How does a small helical protein hold on to a surface where greasy and charged groups lie side by side? Exposed aromatic and aliphatic side chains need covering, while nearby charges and backbone groups need either a partner or access to water. That is the problem posed by our target, a C-type lectin domain-containing protein from Percomorphaceae.

Here is the target sequence, possibly one domain of the full protein: MIKNLTEEREELKRKLNIFGEWVYFKHSFYYISSTTKSWPNSRNDCLQRGADLVIINSKEEQVCVRVTSLWRTWIGLTDRETEGTWRWVDGTFLSTSYWITGEPNSYEDKNEDCVEIRNPESEDSWNDAPCTYEKLWICEKTVAF

And here is our starting binder, 71 residues with two helices: QSEKQRKKIEKALDKLSKESDKWFALKLEYREKRASGDADEDELEKIMKKIKKQKKKADKAMFEFFEAQLQ

A model of the two together, with the target as the first chain:
């Protein structure tokens, strides 16, 4: 039996998950999770969607991420490669930051940390947490023409 | 990609950008009023209804943008 074009379009919508979980802002699509995963598993989910964990490059993007976040949401920043040295998932080093006052506060343990939005109602909203904790996450995919 | 097709894609992206900006403005209003404590529950619910309606418009614009790229 041959599917009509309307059925094919609806199946494509479901398959790509274009509606509901994705939002558009300033040249990027953002996927906001409804479940929780560790930071590495969150990153793998983003990669499977053709995206990566969100990188915050500007104040406008920080506002966008805060507005779309619930509390305790992973972003694409970690010091896993070198303790105390924060890198984005694209390999670039942290420059402008939005840490909660007193963060990052990693104490002397060997666990490397990942960065979450904890207080999305505040401009300074980032917290470091063990990468093994399960949190919501946000993926980013830049629009290509 | 013809000039006509590129122009169609650009118009679809422009509409998507406008509808998504409206959605973000409503989300920000909701966050600010909730954080301040000034708005009662009825007022917050009215803003949330606007957010949901605007999300549907943004989603429709997003679908149309991807359709324009398929030709």
């Amino acid at each position: 039996m041959i599917k009509n074009l309307t059925e094919e379009r609806e199946e494509l919508k479901r398959k790509l998950n274009i509606f509901g979980e994705w939002v558009y802002f300033k040249h990027s699509f953002y996927y906001i999770s409804s479940t929780t995963k560790s930071w590495p598993n969150s990153r793998n989910d983003c990669l499977q969607r053709g995206a990566d964990l969100v990188i915050i490059n500007s104040k406008e993007e920080q506002v966008c991420v805060r507005v779309t976040s619930l509390w305790r949401t992973w972003i694409g920043l970690t010091d896993r490669e070198t303790e105390g040295t924060w890198r984005w998932v694209d390999g670039t080093f942290l420059s402008t930051s939005y840490w909660i006052t007193g963060e990052p506060n990693s104490y002397e343990d060997k666990n490397e940390d990942c960065v979450e939005i904890r207080n999305p109602e505040s401009e300074d909203s980032w917290n470091d947490a063990p990468c093994t904790y399960e949190k919501l996450w946000i993926c980013e995919k830049t629009v290509a023409f | 990609q013809s000039e006509k097709q590129r122009k169609k894609i650009e118009k679809a992206l422009d509409k998507l950008s406008k509808e998504s900006d409206k959605w973000f403005a409503l989300k920000l209003e909701y966050r600010e009023k909730r954080a301040s404590g000034d708005a009662d529950e009825d007022e917050l619910e009215k803003i949330m209804k606007k957010i949901k309606k605007q999300k549907k418009k943004a989603d429709k614009a997003m679908f149309e943008f991807f359709e324009a790229q398929l030709q």

All the structures and binding outcomes we will see are computed, and none comes from an experiment.

At the start, the binder's first helix runs from target F145 past Y24 to V67, and its second lies against target F19 and F29. Each design is built on the best design so far and compared with it.

## Design 1

We begin with F24L+F63M. Binder F24 rests on target F25, C64, V67 and T68, and binder F63 on target K13 and F19. Predicted binding is weaker. The leucine no longer reaches T68, and the methionine moves to target L12. Giving up two rings probably leaves less surface covered.

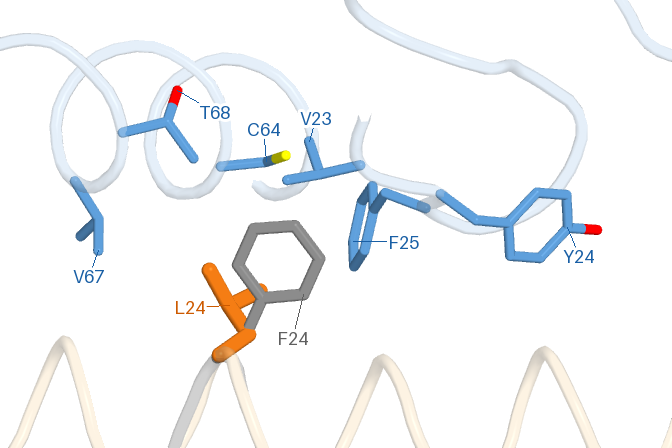
F24L beside target F25, C64, V67 and T68, with the old side chain gray, the new one orange and target residues blue. In every panel, a dashed line is a polar contact in that particular model; some don't hold up in repeat predictions, and the text doesn't count them.

## Design 2

Next comes S17W+R31N+M62V+E67Q. Binder S17 grazes target Y24, and R31 hydrogen-bonds to the target backbone at R66, V67 and S69. M62 covers target W22, V23 and F29, while E67 pairs with target R9. The modelled interface deteriorates sharply. No reliable pose emerges, so we cannot say which change is responsible.

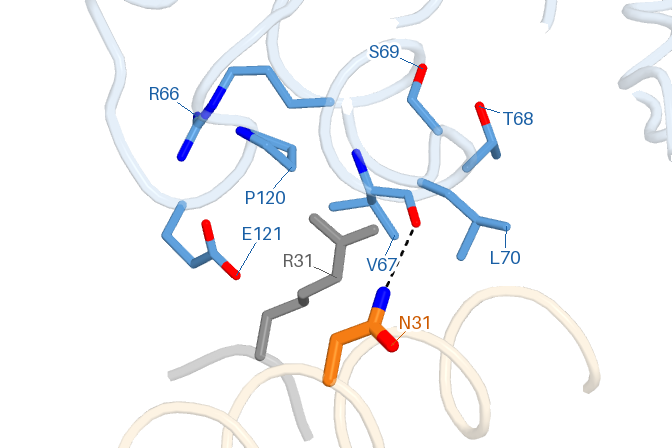
R31N near target R66, V67 and S69.

## Design 3

Now consider R31H+M62I+F63Y+F66M, replacing that arginine and three binder residues that cover target F19, F29 and their neighbours. The combination is predicted to be tolerated, with little difference, and is not kept. H31 touches target V67 and E121 and bonds to the P120 backbone. I62 and M66 take over F19, while Y63 stays on K13. New contacts seem to offset lost ones.

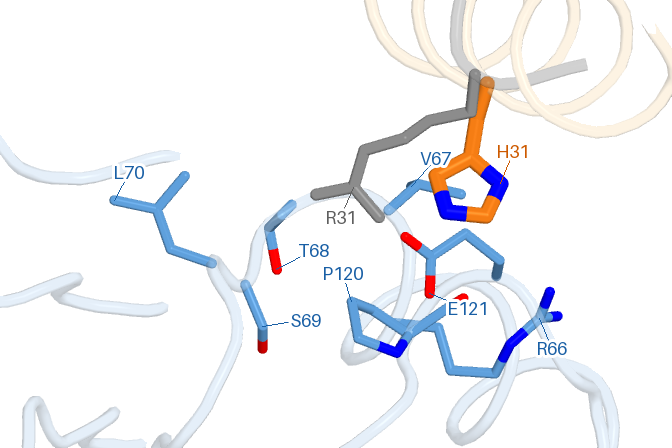
R31H with target V67, P120 and E121.

## Design 4

In K27E+K55H+D59P+F63L, the outgoing K27 lies on target V67, K55 bonds to the target W22 backbone, and D59 and F63 touch target F19. Predicted affinity is far lower, and no placement is convincing. Proline may disrupt the second helix, though the other changes could also contribute.

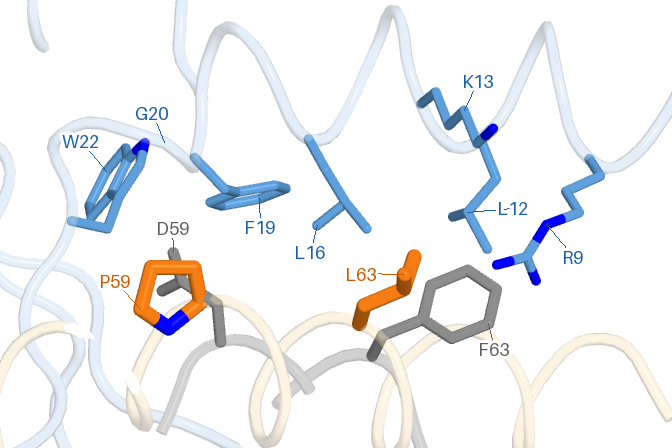
F63L and D59P near target K13, F19 and W22.

## Design 5

Take L13Q+S20F+K27Y+F63W. Binder L13 covers target Y24 and F145, S20 meets Y24, K27 meets V67, and F63 meets K13 and F19. This set is expected to reduce affinity. The binder shifts, with Y27 reaching target L16 and I18, but W63 finds no lasting partner and binder E67 loses its salt bridge. The added bulk may displace more than it gains.

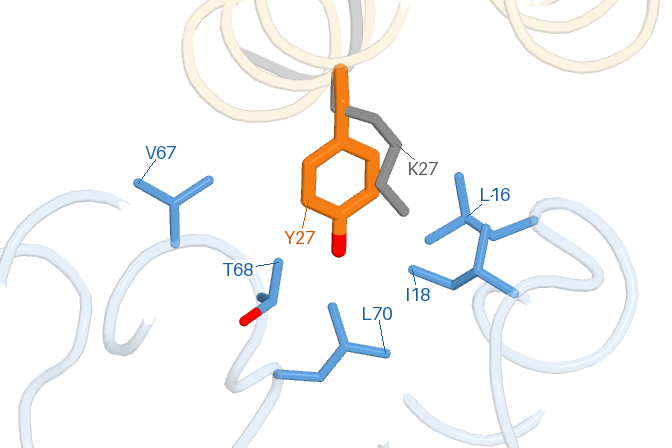
K27Y near target L16, I18 and V67, with the old binder laid onto the new pose.

## Design 6

What about W23Y+K27L? Binder W23 sits on target V23 and T68, and K27 on target V67. The modelled interface improves greatly, and both changes are carried forward.

Y23 only brushes target I18, and L27 stays on V67, but the whole binder shifts. Binder D21 now pairs with target K26, L28 reaches target V63, and Y30 reaches target L12. The backbone bonds to target R66 and W22 are lost. A smaller ring and an uncharged neighbour for V67 plausibly let the first helix settle better, though we cannot separate their effects.

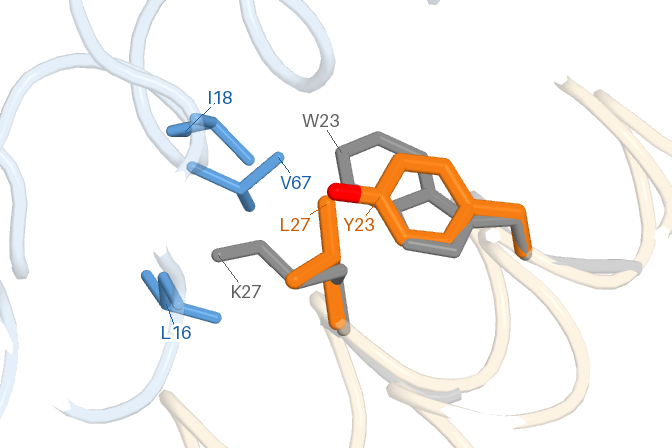
W23Y and K27L near target L16, I18 and V67, with the old binder laid onto the new pose.

## Design 7

From this pose we try I9D+E10D+D21N+F65R. Binder I9 and, faintly, E10 touch target F145, D21 pairs with K26, and F65 covers F29. Predicted binding is much weaker. Both aspartates lose contact, N21 cannot form the salt bridge, and R65 leaves F29. Putting charges where hydrophobic side chains covered target rings is a likely cost.

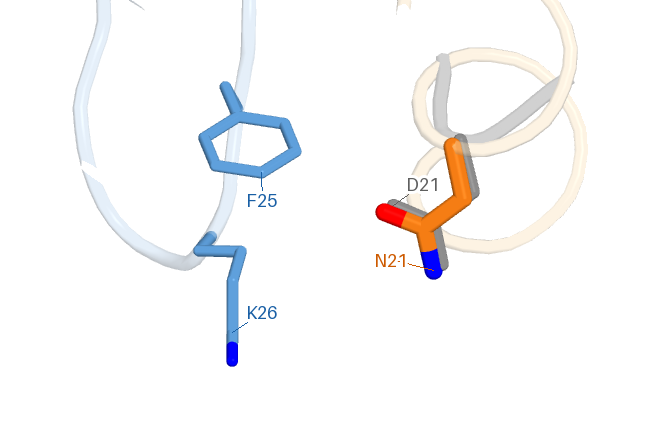
D21N beside target F25 and K26.

## Design 8

Here is L28K+Y30F+I51L+F66Y. On the target, the old residues touch V63 and V67, L12, L16 (lightly), and F29, respectively. The changes are predicted to be damaging. Each replacement keeps those partners, but binder F24 loses target V67, and R31 trades target E121 for E8. A lysine against two valines may unsettle this region.

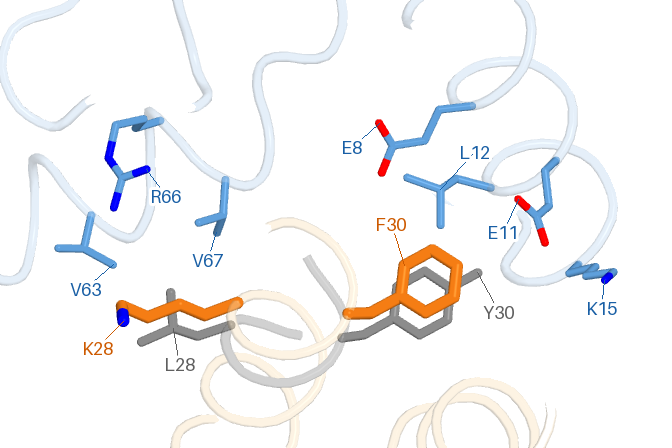
L28K and Y30F near target L12, V63 and V67.

## Design 9

We turn to I9L+L16E+Y23F+E45Q. Binder I9 covers target F145, and binder L16 lies on target Y24 and F29. Y23 and E45 just graze target I18 and K15. Predicted affinity falls steeply, with no dependable pose. Burying glutamate against two aromatic rings is the natural suspect, but this is unproven.

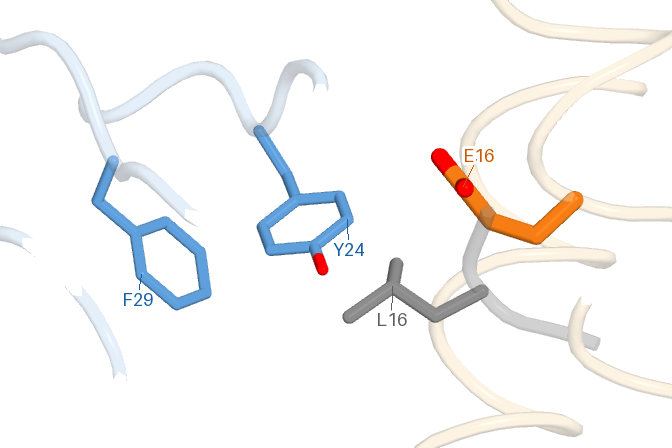
L16E beside target Y24 and F29.

## Design 10

With L13V+S17F, we replace a leucine resting on target Y24 and a serine skimming target Y24 and K26. The pair is predicted to be severely damaging. V13 touches target F145 instead, while F17 takes up Y24. Perhaps this ring is too bulky here, or valine fits the helix poorly.

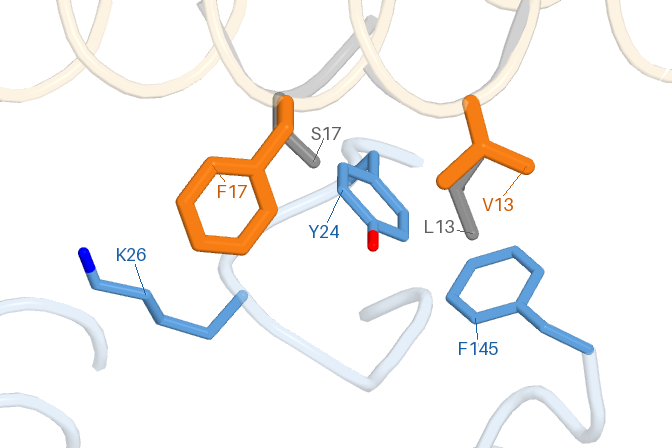
S17F and L13V near target Y24, K26 and F145.

## Design 11

Next is S17P+R31K+R34M+F66V. Binder S17 skims target Y24, while R31 now touches target L12, bonds to the V67 backbone and pairs with E121. R34 pairs with target E11, and F66 covers F29. The modelled interface deteriorates markedly. Both salt bridges vanish, V66 hardly reaches F29, and binder L13 and L16 lose aromatic contacts, possibly because proline distorts their helix.

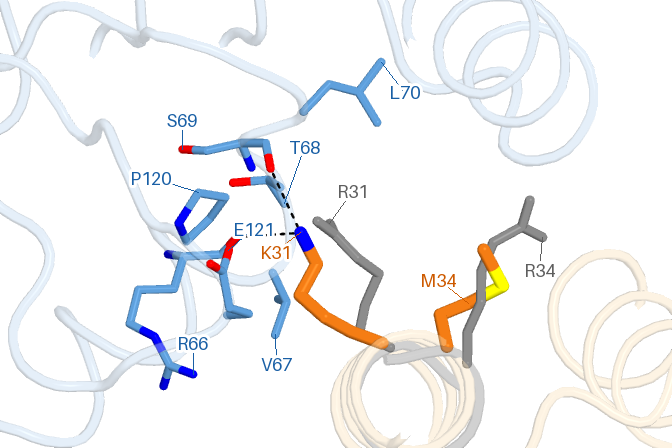
R31K and R34M, with target R66, V67, S69 and E121.

## Design 12

Consider F24W+Q69V. Binder F24 nestles among target V23, F25, C64, V67 and T68, and Q69 brushes target A144. Predicted affinity is lower. W24 keeps its neighbours and adds a bond to the target Y24 backbone, while V69 loses contact. Binder L28 leaves V67 and R31 leaves E121, suggesting that the larger ring nudges the helix.

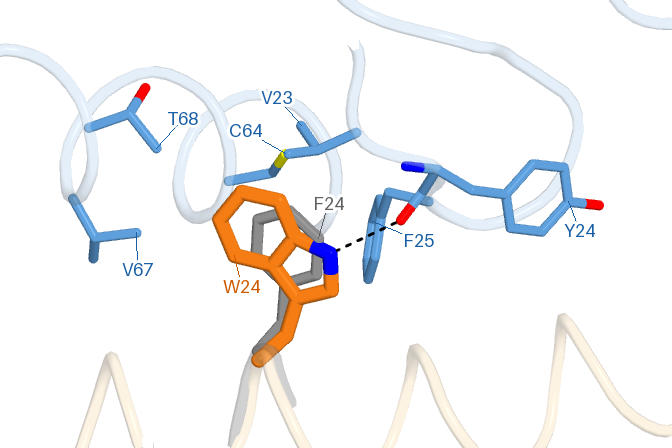
F24W among target V23, F25, C64, V67 and T68.

## Design 13

R31K+Q69F replaces the arginine that links target L12, V67 and E121, and the glutamine near target A144. This is expected to reduce affinity. K31 bonds to the target R66 and S69 backbone, and F69 reaches target F145, but the E121 salt bridge goes. Lysine apparently cannot span the same partners as arginine's broad guanidinium group.

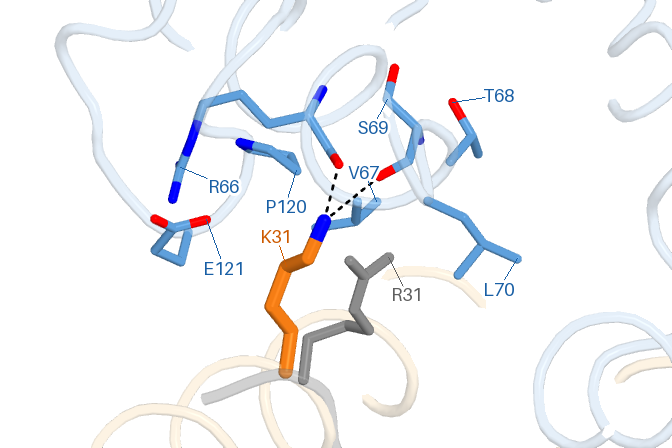
R31K near target R66, V67, S69 and E121.

## Design 14

In L13Y+S17M+L28F+F66M, the original L13 and S17 flank target Y24, L28 covers target V63 and V67, and F66 covers target F29. Predicted binding weakens substantially. Y13 gains hydrogen bonds to target Y24 and H27, yet M66 leaves F29 and binder R31 loses target E121. Enlarging several residues along one helix may spoil its overall fit.

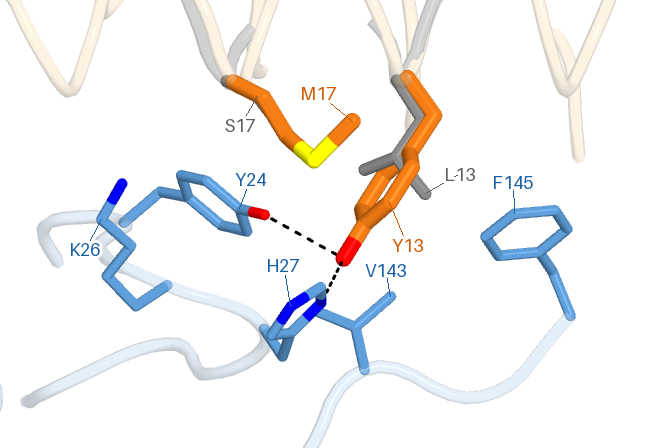
L13Y and S17M near target Y24, H27 and F145.

## Design 15

Now E10K+L13F+E45W+M62T. Binder E10 and E45 lightly touch target F145 and K15, while L13 lies on Y24 and M62 on F29. Predicted affinity is much lower. F13 adds F145, T62 stays on F29, and K10 and W45 have no stable partners. The contacts do not explain so large a drop.

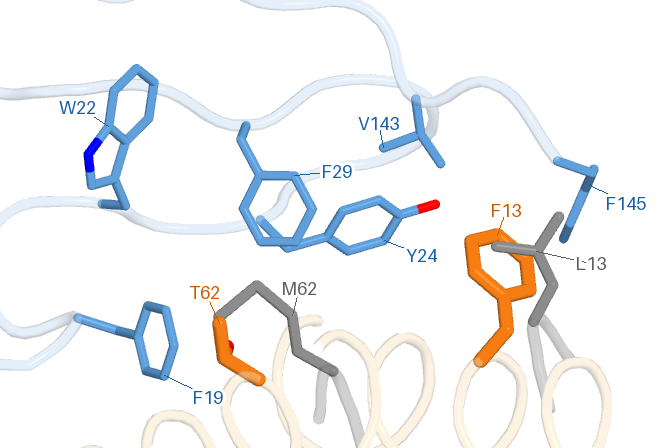
L13F and M62T near target Y24, F29 and F145.

## Design 16

Our next combination is E10V+S17N+R31G+E45D. Binder E10, S17 and E45 graze target F145, Y24 and K15, respectively, while R31 holds target L12, V67 and E121. The modelled interface deteriorates. N17 hydrogen-bonds to Y24 and D45 pairs with K15, but V10 and G31 make no lasting contact. Losing the arginine probably outweighs the polar gains.

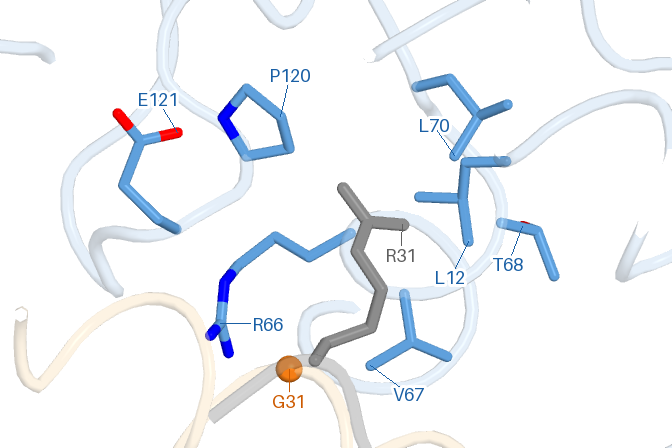
R31G near target L12, V67 and E121.

## Design 17

L13D+K52N replaces the leucine on target Y24 and a lysine that brushes target K15. Here predicted binding is weaker. D13 hydrogen-bonds to Y24 and touches target F145, while N52 remains peripheral. One hydrogen bond may not repay the cost of removing water from a carboxylate between rings.

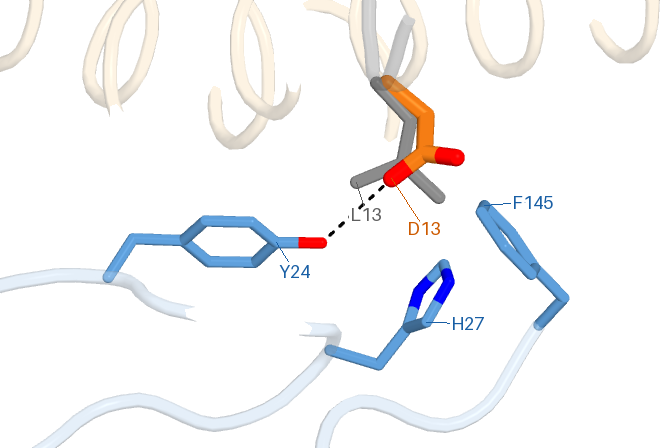
L13D near target Y24, H27 and F145.

## Design 18

With L13F+R34K, we change that same leucine and the arginine paired with target E11. The pair is predicted to be damaging. F13 touches both target Y24 and F145, but K34 has no steady partner. Either the lost salt bridge or a poorly fitting ring could be responsible.

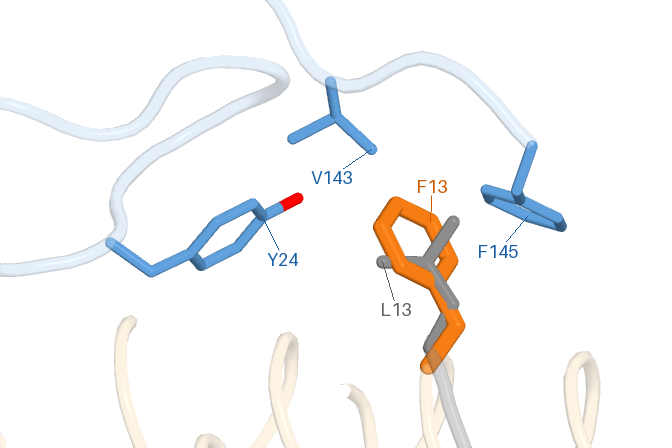
L13F near target Y24, V143 and F145.

## Design 19

Now take Q1M+I9V+S17D+Q69L. Binder Q1 has no regular partner, I9 touches target F145, S17 skims target Y24 and K26, and Q69 brushes target A144. These changes are expected to enhance affinity, and we keep them all. M1, V9 and L69 gather around F145, while D17 packs against Y24 and hydrogen-bonds to it. Better cover for an exposed ring and a short polar partner for the tyrosine could both help, but neither is tested alone.

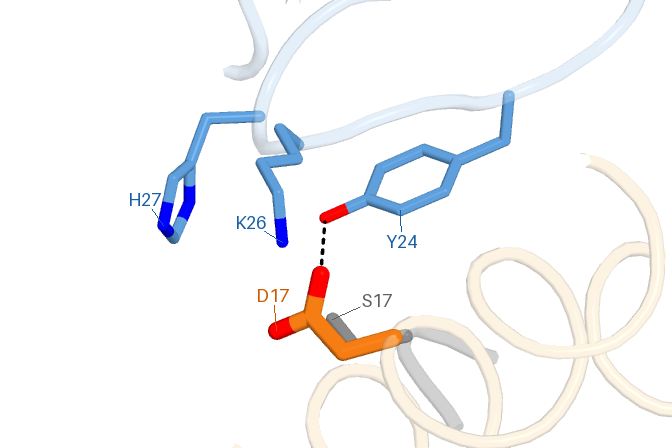
S17D beside target Y24, K26 and H27.

## What this target asks of a binder

The best design overall combines W23Y+K27L with Q1M+I9V+S17D+Q69L. Its predicted binding is far stronger than the starting binder's, and its interface is modelled with confidence.

Its sequence is: MSEKQRKKVEKALDKLDKESDKYFALLLEYREKRASGDADEDELEKIMKKIKKQKKKADKAMFEFFEALLQ

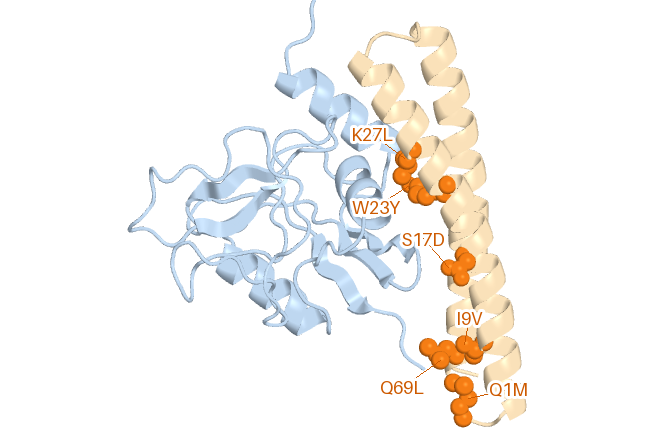
The final complex, with the target pale blue, the binder pale orange and side chains that differ from the start shown as orange spheres.

Because changes always come in groups, the lessons for single positions are inferences. The predictions favor a hydrophobic centre on the first helix: phenylalanine at binder position 24, among target V23, F25, C64, V67 and T68, and leucines at 27 and 28 over target V67 and V63. Tyrosine at binder position 23 accompanies the preferred pose.

Over target Y24 and F29, the predictions favor leucines at binder positions 13 and 16, with M62, F65 and F66 completing the cover on F29. Target F145 suits nonpolar neighbours such as binder M1, V9 and L69.

Around these patches, they favor well-placed polar groups: binder D17 for target Y24, D21 for target K26, and R31 for target E121 and the nearby backbone. Histidine at 31 is tolerated in one combination, but only tried before the pose shifts.

The predictions argue against charges on the hydrophobic contacts, proline within either helix, and bulky residues at binder positions 13 and 17. Extra contacts alone are no guide, since several designs gain them and still lose predicted affinity.